Nanobody variants against an Alcanivoracaceae Rieske domain-containing protein

This site poses a problem of mixed chemistry. On this Rieske domain-containing protein from Alcanivoracaceae, aromatic and aliphatic side chains lie among charged residues and backbone groups, so a binder has to cover greasy surface without stranding polar atoms. All structures and binding effects described here were computed, and none was measured.

Target sequence: MTRGAFLFQRLLRLDQLHDGLKARFRLGRHELLLVCVGTEVFILDARCPHAGADLGRGSLSGYQLRCPGHGQTFDVRAGGRAGQPARYPVVYDGQWLGVEL

Starting nanobody: QVQLVESGGGLVQPGGSLRLSCVASGFNFSIYTNASVGWFRQAPGKEREGLSLILGDSGGITSYSDSVKGRFTISRDNAKNTVYLQMNSLKPEDTAVYYCVALRLGGGGLTMYWGQGTQVTVSS

Predicted starting complex, target first:
């Protein structure tokens, strides 16, 4: 059943979201980084696509997330494009924000 | 430009009832299936608490927060672009600022829109 289906995975409650939030989650093999910029929320691969540095340790200024390994910044709105951290589409169910994996 | 305006708050005795309203502009609940709307609250000195949402795609109502389940009811009037929160059997611990919140999915992300809030005070 679950091998071929995506399941909703809770990350945090919707009421915990705030501007500047940067939170890291591990769900099995998936390492996720949730960022909140103003009232917008994005979920990305926590690993920098170049050398796998932990983007959760990087700085976030506006939409720009700086990789701590090589200093390149990524626009969190561009996640999933070539050369950018992979994007996990944001979903919600009840009072929870999460992903489908 | 989305705006959410709450009304209906006030002072009420324990056991009483209030009905909150949230009127939306710049946004039509009946048209946008990628958007949901509902109620959050924040009591003094406490973390923000989500109460319930009406889902834009189905019109379904999410589970209520355990603290209000059975006492509060969310509803919507699409013709008036308005969401309501009926609050019955009010308790002093329901004292909080109540916020109307809209959630809109797009571009793989989530945008939250907040009203300014309306105060509810439950006191003898």
């Amino acid at each position: 059943m679950t091998r071929g289906a995506f399941l909703f995975q809770r990350l945090l409650r919707l009421d915990q979201l705030h501007d500047g939030l940067k939170a890291r989650f591990r769900l099995g093999r998936h390492e996720l980084l949730l960022v909140c910029v103003g009232t917008e929320v994005f979920i990305l691969d926590a690993r920098c696509p170049h050398a796998g540095a932990d983007l959760g340790r990087g700085s976030l200024s506006g939409y720009q997330l700086r990789c701590p390994g090589h200093g390149q910044t990524f626009d969190v709105r561009a996640g999933g494009r070539a050369g950018q951290p992979a994007r996990y589409p944001v979903v919600y169910d009840g009072q929870w924000l999460g992903v489908e994996l | 430009q989305v705006q959410l305006v709450e009304s209906g708050g006030g002072l009420v005795q324990p056991g009483g009832s209030l009905r909150l309203s949230c009127v939306a502009s710049g946004f039509n609940f009946s048209i946008y299936t990628n958007a949901s709307v509902g109620w959050f609250r924040q009591a003094p000195g406490k973390e923000r608490e989500g109460l319930s949402l009406i889902l834009g795609d189905s019109g379904g109502i999410t589970s209520y927060s355990d603290s209000v389940k059975g006492r509060f009811t969310i509803s919507r009037d699409n013709a008036k672009n308005t969401v309501y929160l009926q609050m019955n059997s009010l308790k002093p611990e329901d004292t909080a600022v109540y916020y109307c919140v809209a959630l809109r999915l797009g571009g793989g992300g989530l945008t939250m829109y907040w009203g300014q809030g309306t105060q509810v005070t439950v006191s003898s």

Numbering is sequential along each chain and follows no antibody scheme. In the starting model, the binder's CDR3 hydrogen-bonded to target T39, V41, R87 and V90, all three CDRs met target Y92, and the framework reached target L14, D15 and Q95. Each step made one change to the parent, meaning the best design up to that point.

1. G to K at position 109 replaced a CDR3 glycine that only grazed target V41 and V90. The change was predicted to strengthen binding greatly, and it was carried forward. The lysine lay against target E40 and F42 and formed a salt bridge with E40, while binder L105 gained contact with target V91. Lysine probably suited the spot because it offered both a hydrocarbon stem and a positive tip.

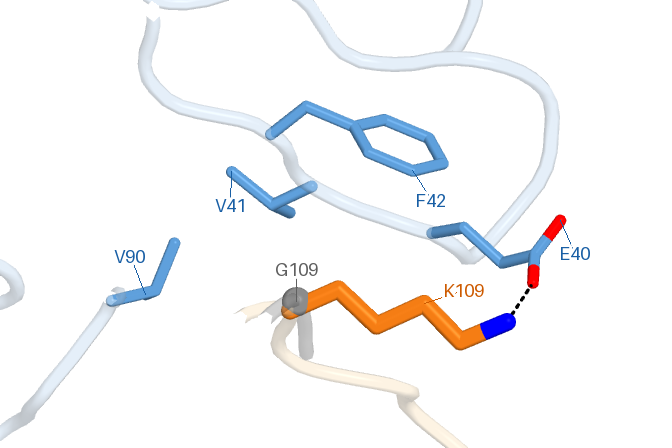
G to K at position 109 beside target E40, V41, F42 and V90, with the old residue gray, the new one orange and the target blue. These views use one predicted model apiece and draw its polar contacts as dashes; a bond that most other predictions lack is treated as absent in the text.

2. L to Q at position 110 altered a CDR3 residue that nestled against target V41, V90 and Y92 and shared a backbone hydrogen bond with V41. In this variant, predicted recognition of the target was far poorer than in the parent, so leucine stayed. No reliable bound structure emerged, but a polar amide would plausibly be costly to bury among those hydrophobic neighbours.

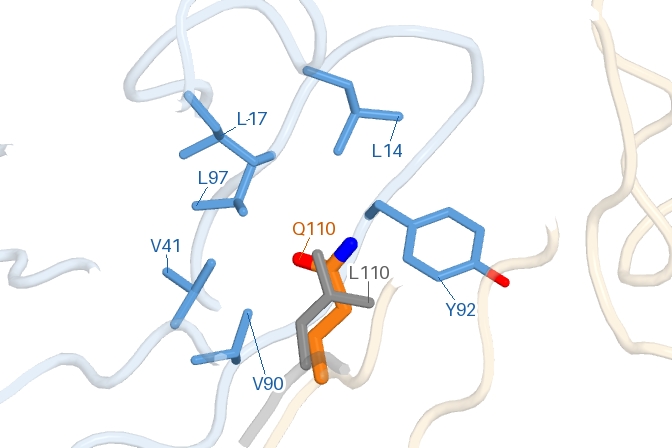
L to Q at position 110, laid onto the parent's pose, with target L14, L17, V41, V90, Y92 and L97.

3. I to R at position 61 changed a CDR2 residue with no consistent target contact. Against the parent, the computed outcome was positive for binding, and the arginine was kept. It formed a salt bridge with target D93, a likely source of the gain. Other contacts shifted too: binder S63 met target G94 and hydrogen-bonded to Q95, while binder T62 and L105 let go of target G94 and V91, respectively.

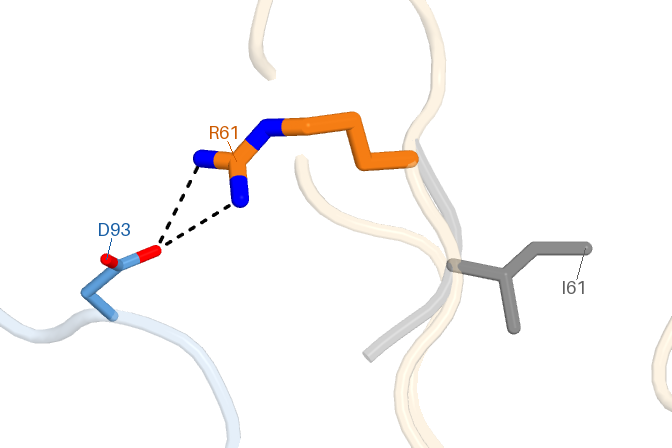
I to R at position 61 near target D93, with the old binder laid onto the new pose.

4. T to L at position 111 replaced a CDR3 threonine that brushed target T39 and E40. The modelled strength of binding shrank, and the parent stood. Leucine rested against target E40, but binder M112 lost one of its backbone hydrogen bonds to target T39. Greasy contact with an acidic residue was probably poor compensation.

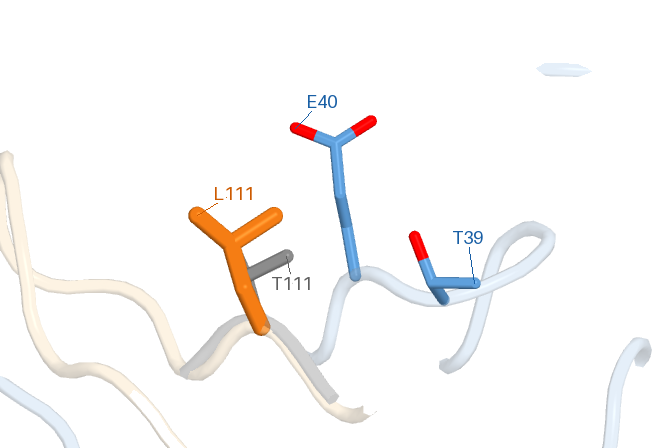
T to L at position 111 beside target T39 and E40.

5. G to Y at position 108 put a ring on a CDR3 residue whose backbone hydrogen-bonded to that of target V90. By prediction this was likely a wash, and glycine stayed. Tyrosine lay along target R87, Y88 and P89, while the V90 bond passed to binder G107, which gave up its own bond to target R87. The gains and losses may have cancelled.

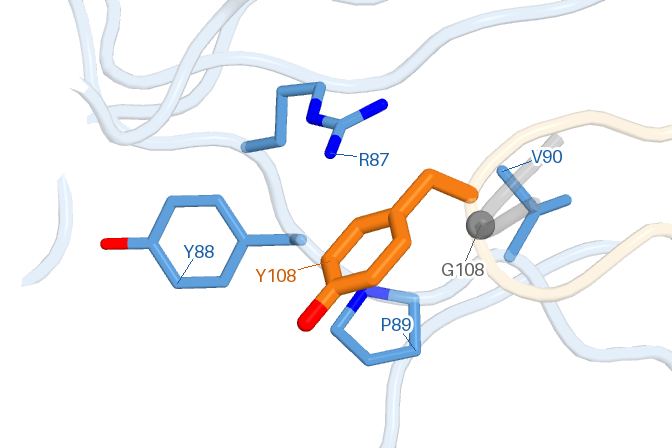
G to Y at position 108 with target R87, Y88, P89 and V90.

6. K to T at position 109 removed the lysine that touched target F42 and paired with E40. This was predicted to weaken binding, so lysine was retained. Threonine still reached F42 but lost E40, and binder L103 came away from target L14. Contact with F42 alone apparently could not stand in for lysine's reach and charge.

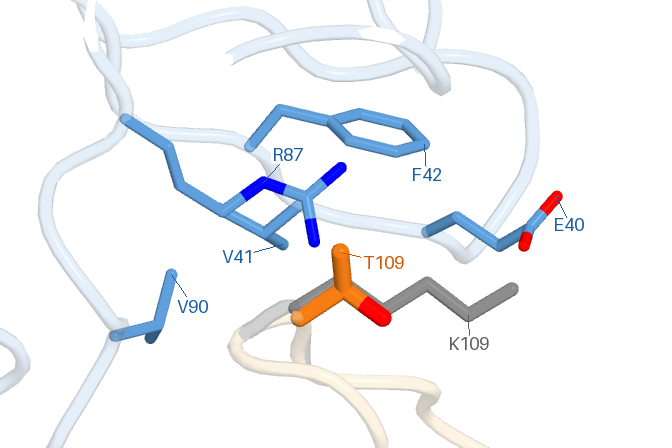
K to T at position 109 with target E40, V41, F42, R87 and V90.

7. S to I at position 36 changed a CDR1 serine that sat against target Y92 and hydrogen-bonded to it through both side chain and backbone. In this variant, computed recognition was much poorer than in the parent, and the change was dropped. The complex could not be modelled with confidence. Isoleucine has no hydroxyl, and its branched bulk may have crowded the tyrosine.

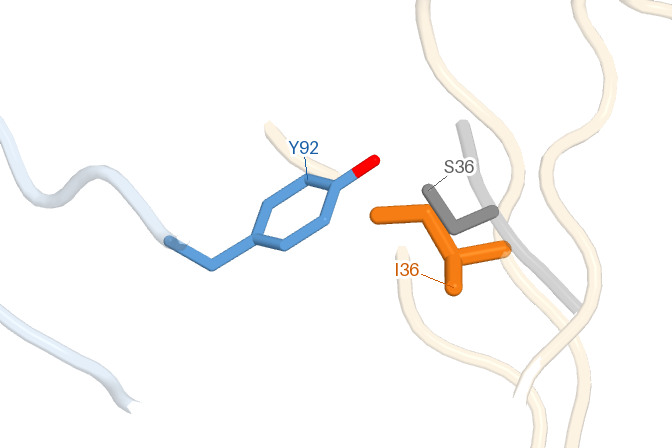
S to I at position 36 beside target Y92.

8. S to Y at position 36 exchanged the same partner of target Y92 for an aromatic residue. The computed outcome relative to the parent was strongly negative for binding, and serine stayed. The new ring touched Y92, but both hydrogen bonds were gone. Together with the isoleucine result, this suggested a need for a small residue with its hydroxyl close to the backbone.

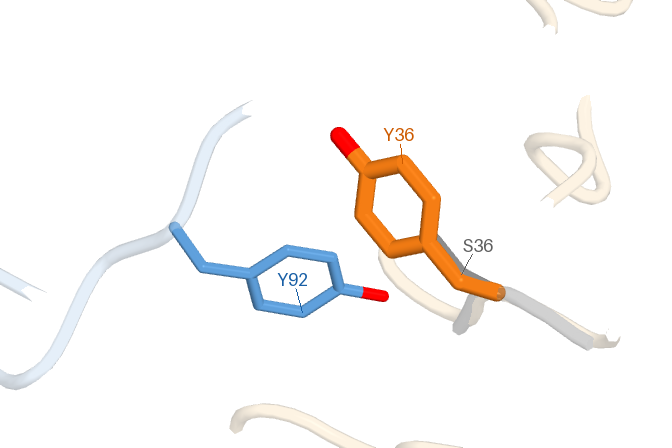
S to Y at position 36 beside target Y92.

9. L to R at position 55 replaced a CDR2 leucine that leaned on target Y92. The predicted strength of binding grew, and this variant became the parent. Arginine only skimmed Y92, while binder L105 regained target V91. These contacts did not clearly explain the gain. Attraction to nearby target D93 was possible, although the new arginine showed no salt bridge.

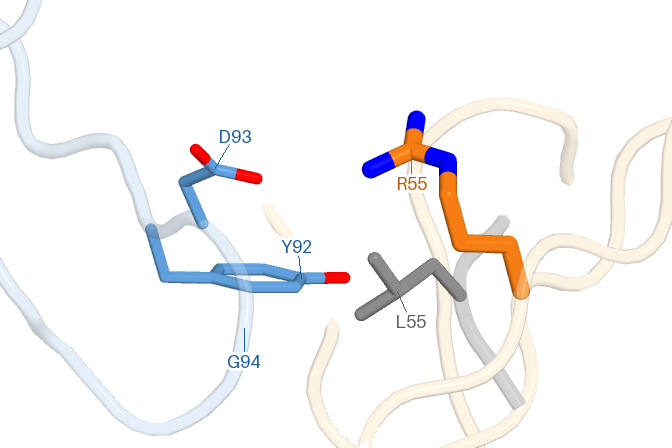
L to R at position 55 with target Y92, D93 and G94.

10. G to F at position 108 changed the glycine bonded to the backbone of target V90. The prediction made this roughly a draw with the parent, and it was not kept. Phenylalanine covered target R87, Y88 and P89, but the V90 bond disappeared, as did the one from binder G107 to target R87. Added surface seemingly just offset the lost bonds.

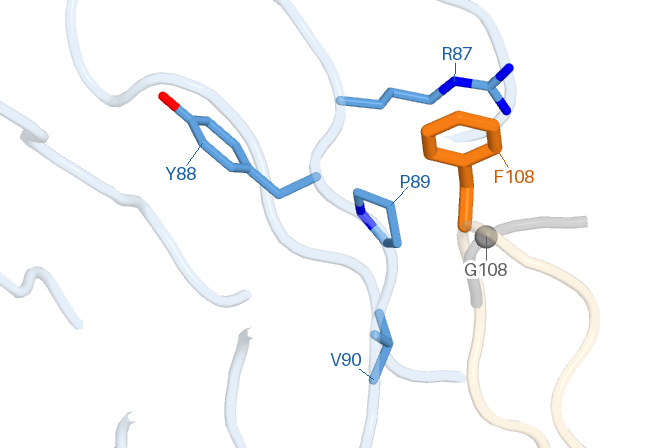
G to F at position 108 with target R87, Y88, P89 and V90.

11. K to P at position 109 replaced the side chain spanning target E40 and F42. In the model this weakened binding sharply, and lysine stayed. Proline held on to F42 but not E40, and binder L105 and G107 lost their respective links to target V91 and R87. Like threonine, it lacked the charge, and its rigid backbone may also have distorted the loop.

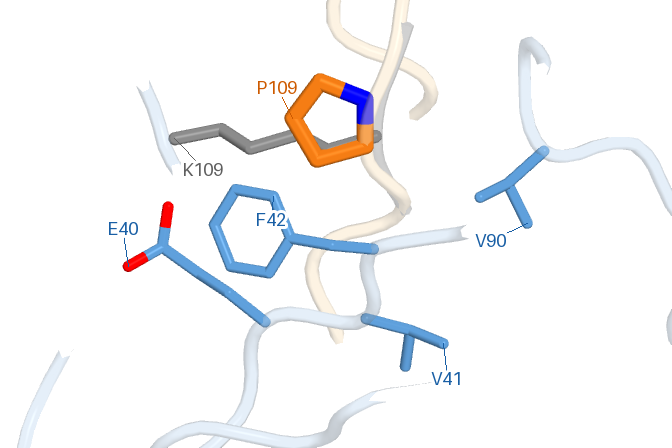
K to P at position 109 with target E40, V41, F42 and V90.

12. G to Y at position 108, now in the parent carrying R55, again replaced the backbone partner of target V90. Predicted recognition was about equal to the parent's, so glycine remained. Tyrosine met target R87, Y88 and P89, binder G107 switched its hydrogen bond from target R87 to V90, and binder L110 lost contact with V90. This looked like another even trade.

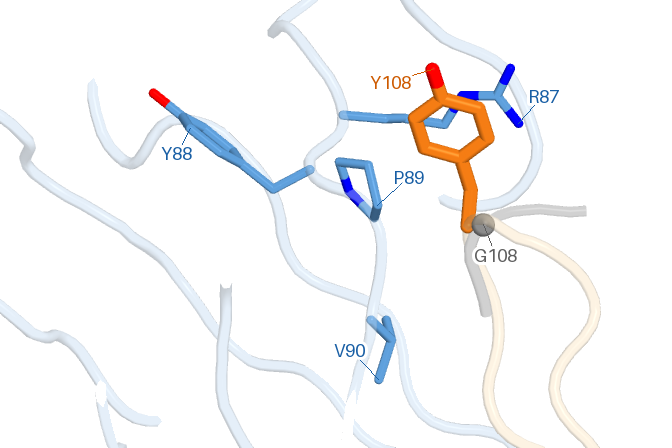
G to Y at position 108 alongside target R87, Y88, P89 and V90.

13. L to N at position 103 altered a CDR3 leucine that bridged target L14 and Y92. Compared with the parent, the computed result was heavily negative for binding, and leucine was kept. There was no trustworthy complex to inspect, but the shorter, polar asparagine presumably made a poor partner for those two side chains.

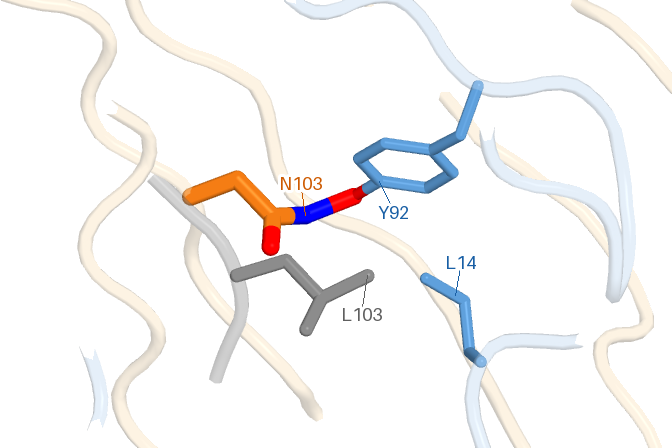
L to N at position 103 with target L14 and Y92.

14. G to L at position 108 gave an aliphatic side chain to the residue hydrogen-bonded to target V90. The expected strength of binding persisted at about the same level, and the parent stood. Leucine kept that bond and added contact with target R87 and P89. Since even this brought no clear gain, covering that patch probably contributed little.

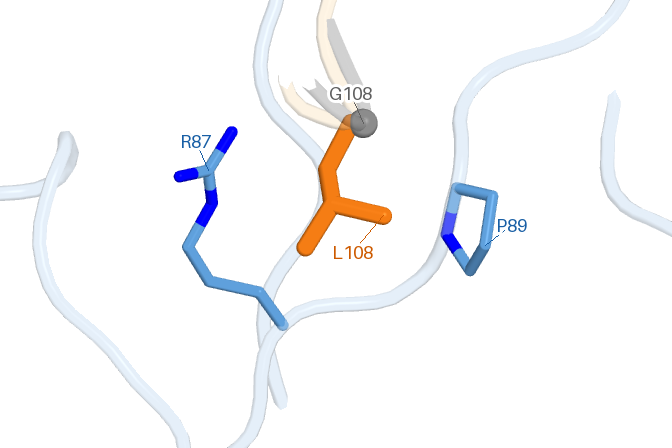
G to L at position 108 with target R87 and P89.

15. L to M at position 53 changed a CDR2 leucine in light contact with target L14, Y92, G94 and Q95. By prediction this was likely a setback, and it was not carried forward. Methionine grazed only G94 and Q95, although the backbone of binder N34 gained a hydrogen bond to target Y92. Branched leucine may have filled the space near L14 and Y92 better, but such faint contacts were thin evidence.

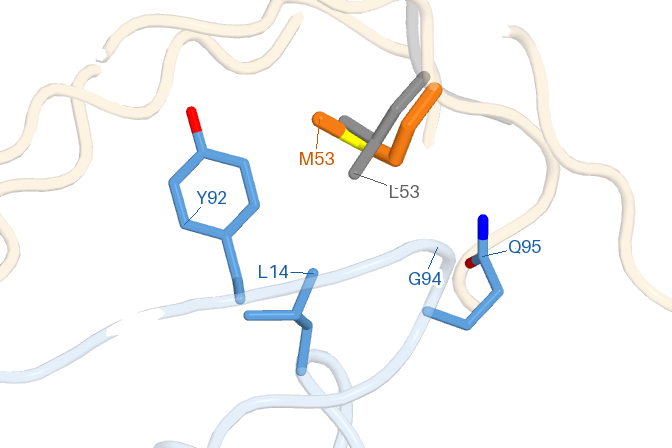
L to M at position 53 with target L14, Y92, G94 and Q95.

16. G to S at position 59 changed a CDR2 glycine that had no lasting contact with the target. It left predicted binding essentially unchanged, and glycine stayed. Serine found no regular partner either, probably because it lay too far from the target.

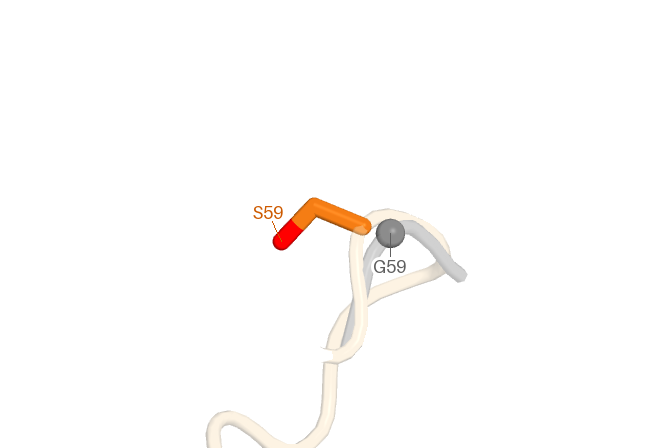
G to S at position 59, with no target residue close enough to be drawn.

The best design overall carried G to K at position 109, I to R at position 61 and L to R at position 55. It was predicted to bind far better than the start, with a confidently modelled interface.

Final nanobody: QVQLVESGGGLVQPGGSLRLSCVASGFNFSIYTNASVGWFRQAPGKEREGLSLIRGDSGGRTSYSDSVKGRFTISRDNAKNTVYLQMNSLKPEDTAVYYCVALRLGGGKLTMYWGQGTQVTVSS

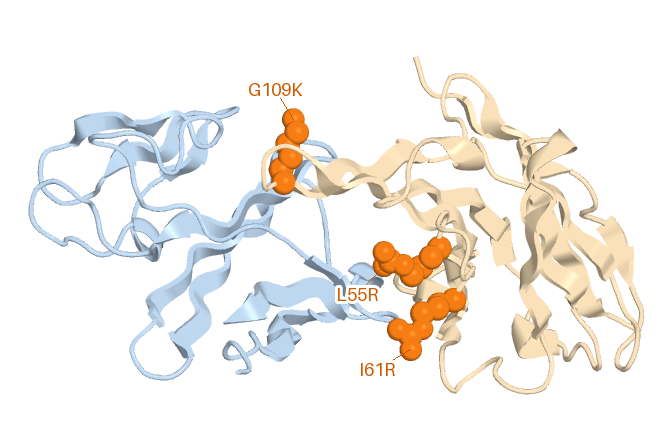
The whole final complex, with the target pale blue, the binder pale orange and the side chains that differ from the start as orange spheres.

The predictions favored a binder that surrounded target Y92 with a small hydrogen-bonding serine at position 36 and hydrophobic leucines at 103 and 110. Binder L105 joined that cluster, and framework F40, G50 and S63 extended the interface, though none of these four was varied. The CDR3 backbone bonded to target T39, V41, R87 and V90, and position 109 did best with a long, positive side chain reaching target E40 and F42. Arginine was also favored at binder positions 55 and 61, for less certain reasons: the salt bridge from R61 to target D93 was not among the final model's contacts.

The predictions argued against bulk at binder position 36, polar amides at 103 or 110, glycine, threonine or proline at 109, leucine at 111 and methionine at 53. Larger side chains at 108 and serine at 59 were tolerated but brought no predicted benefit.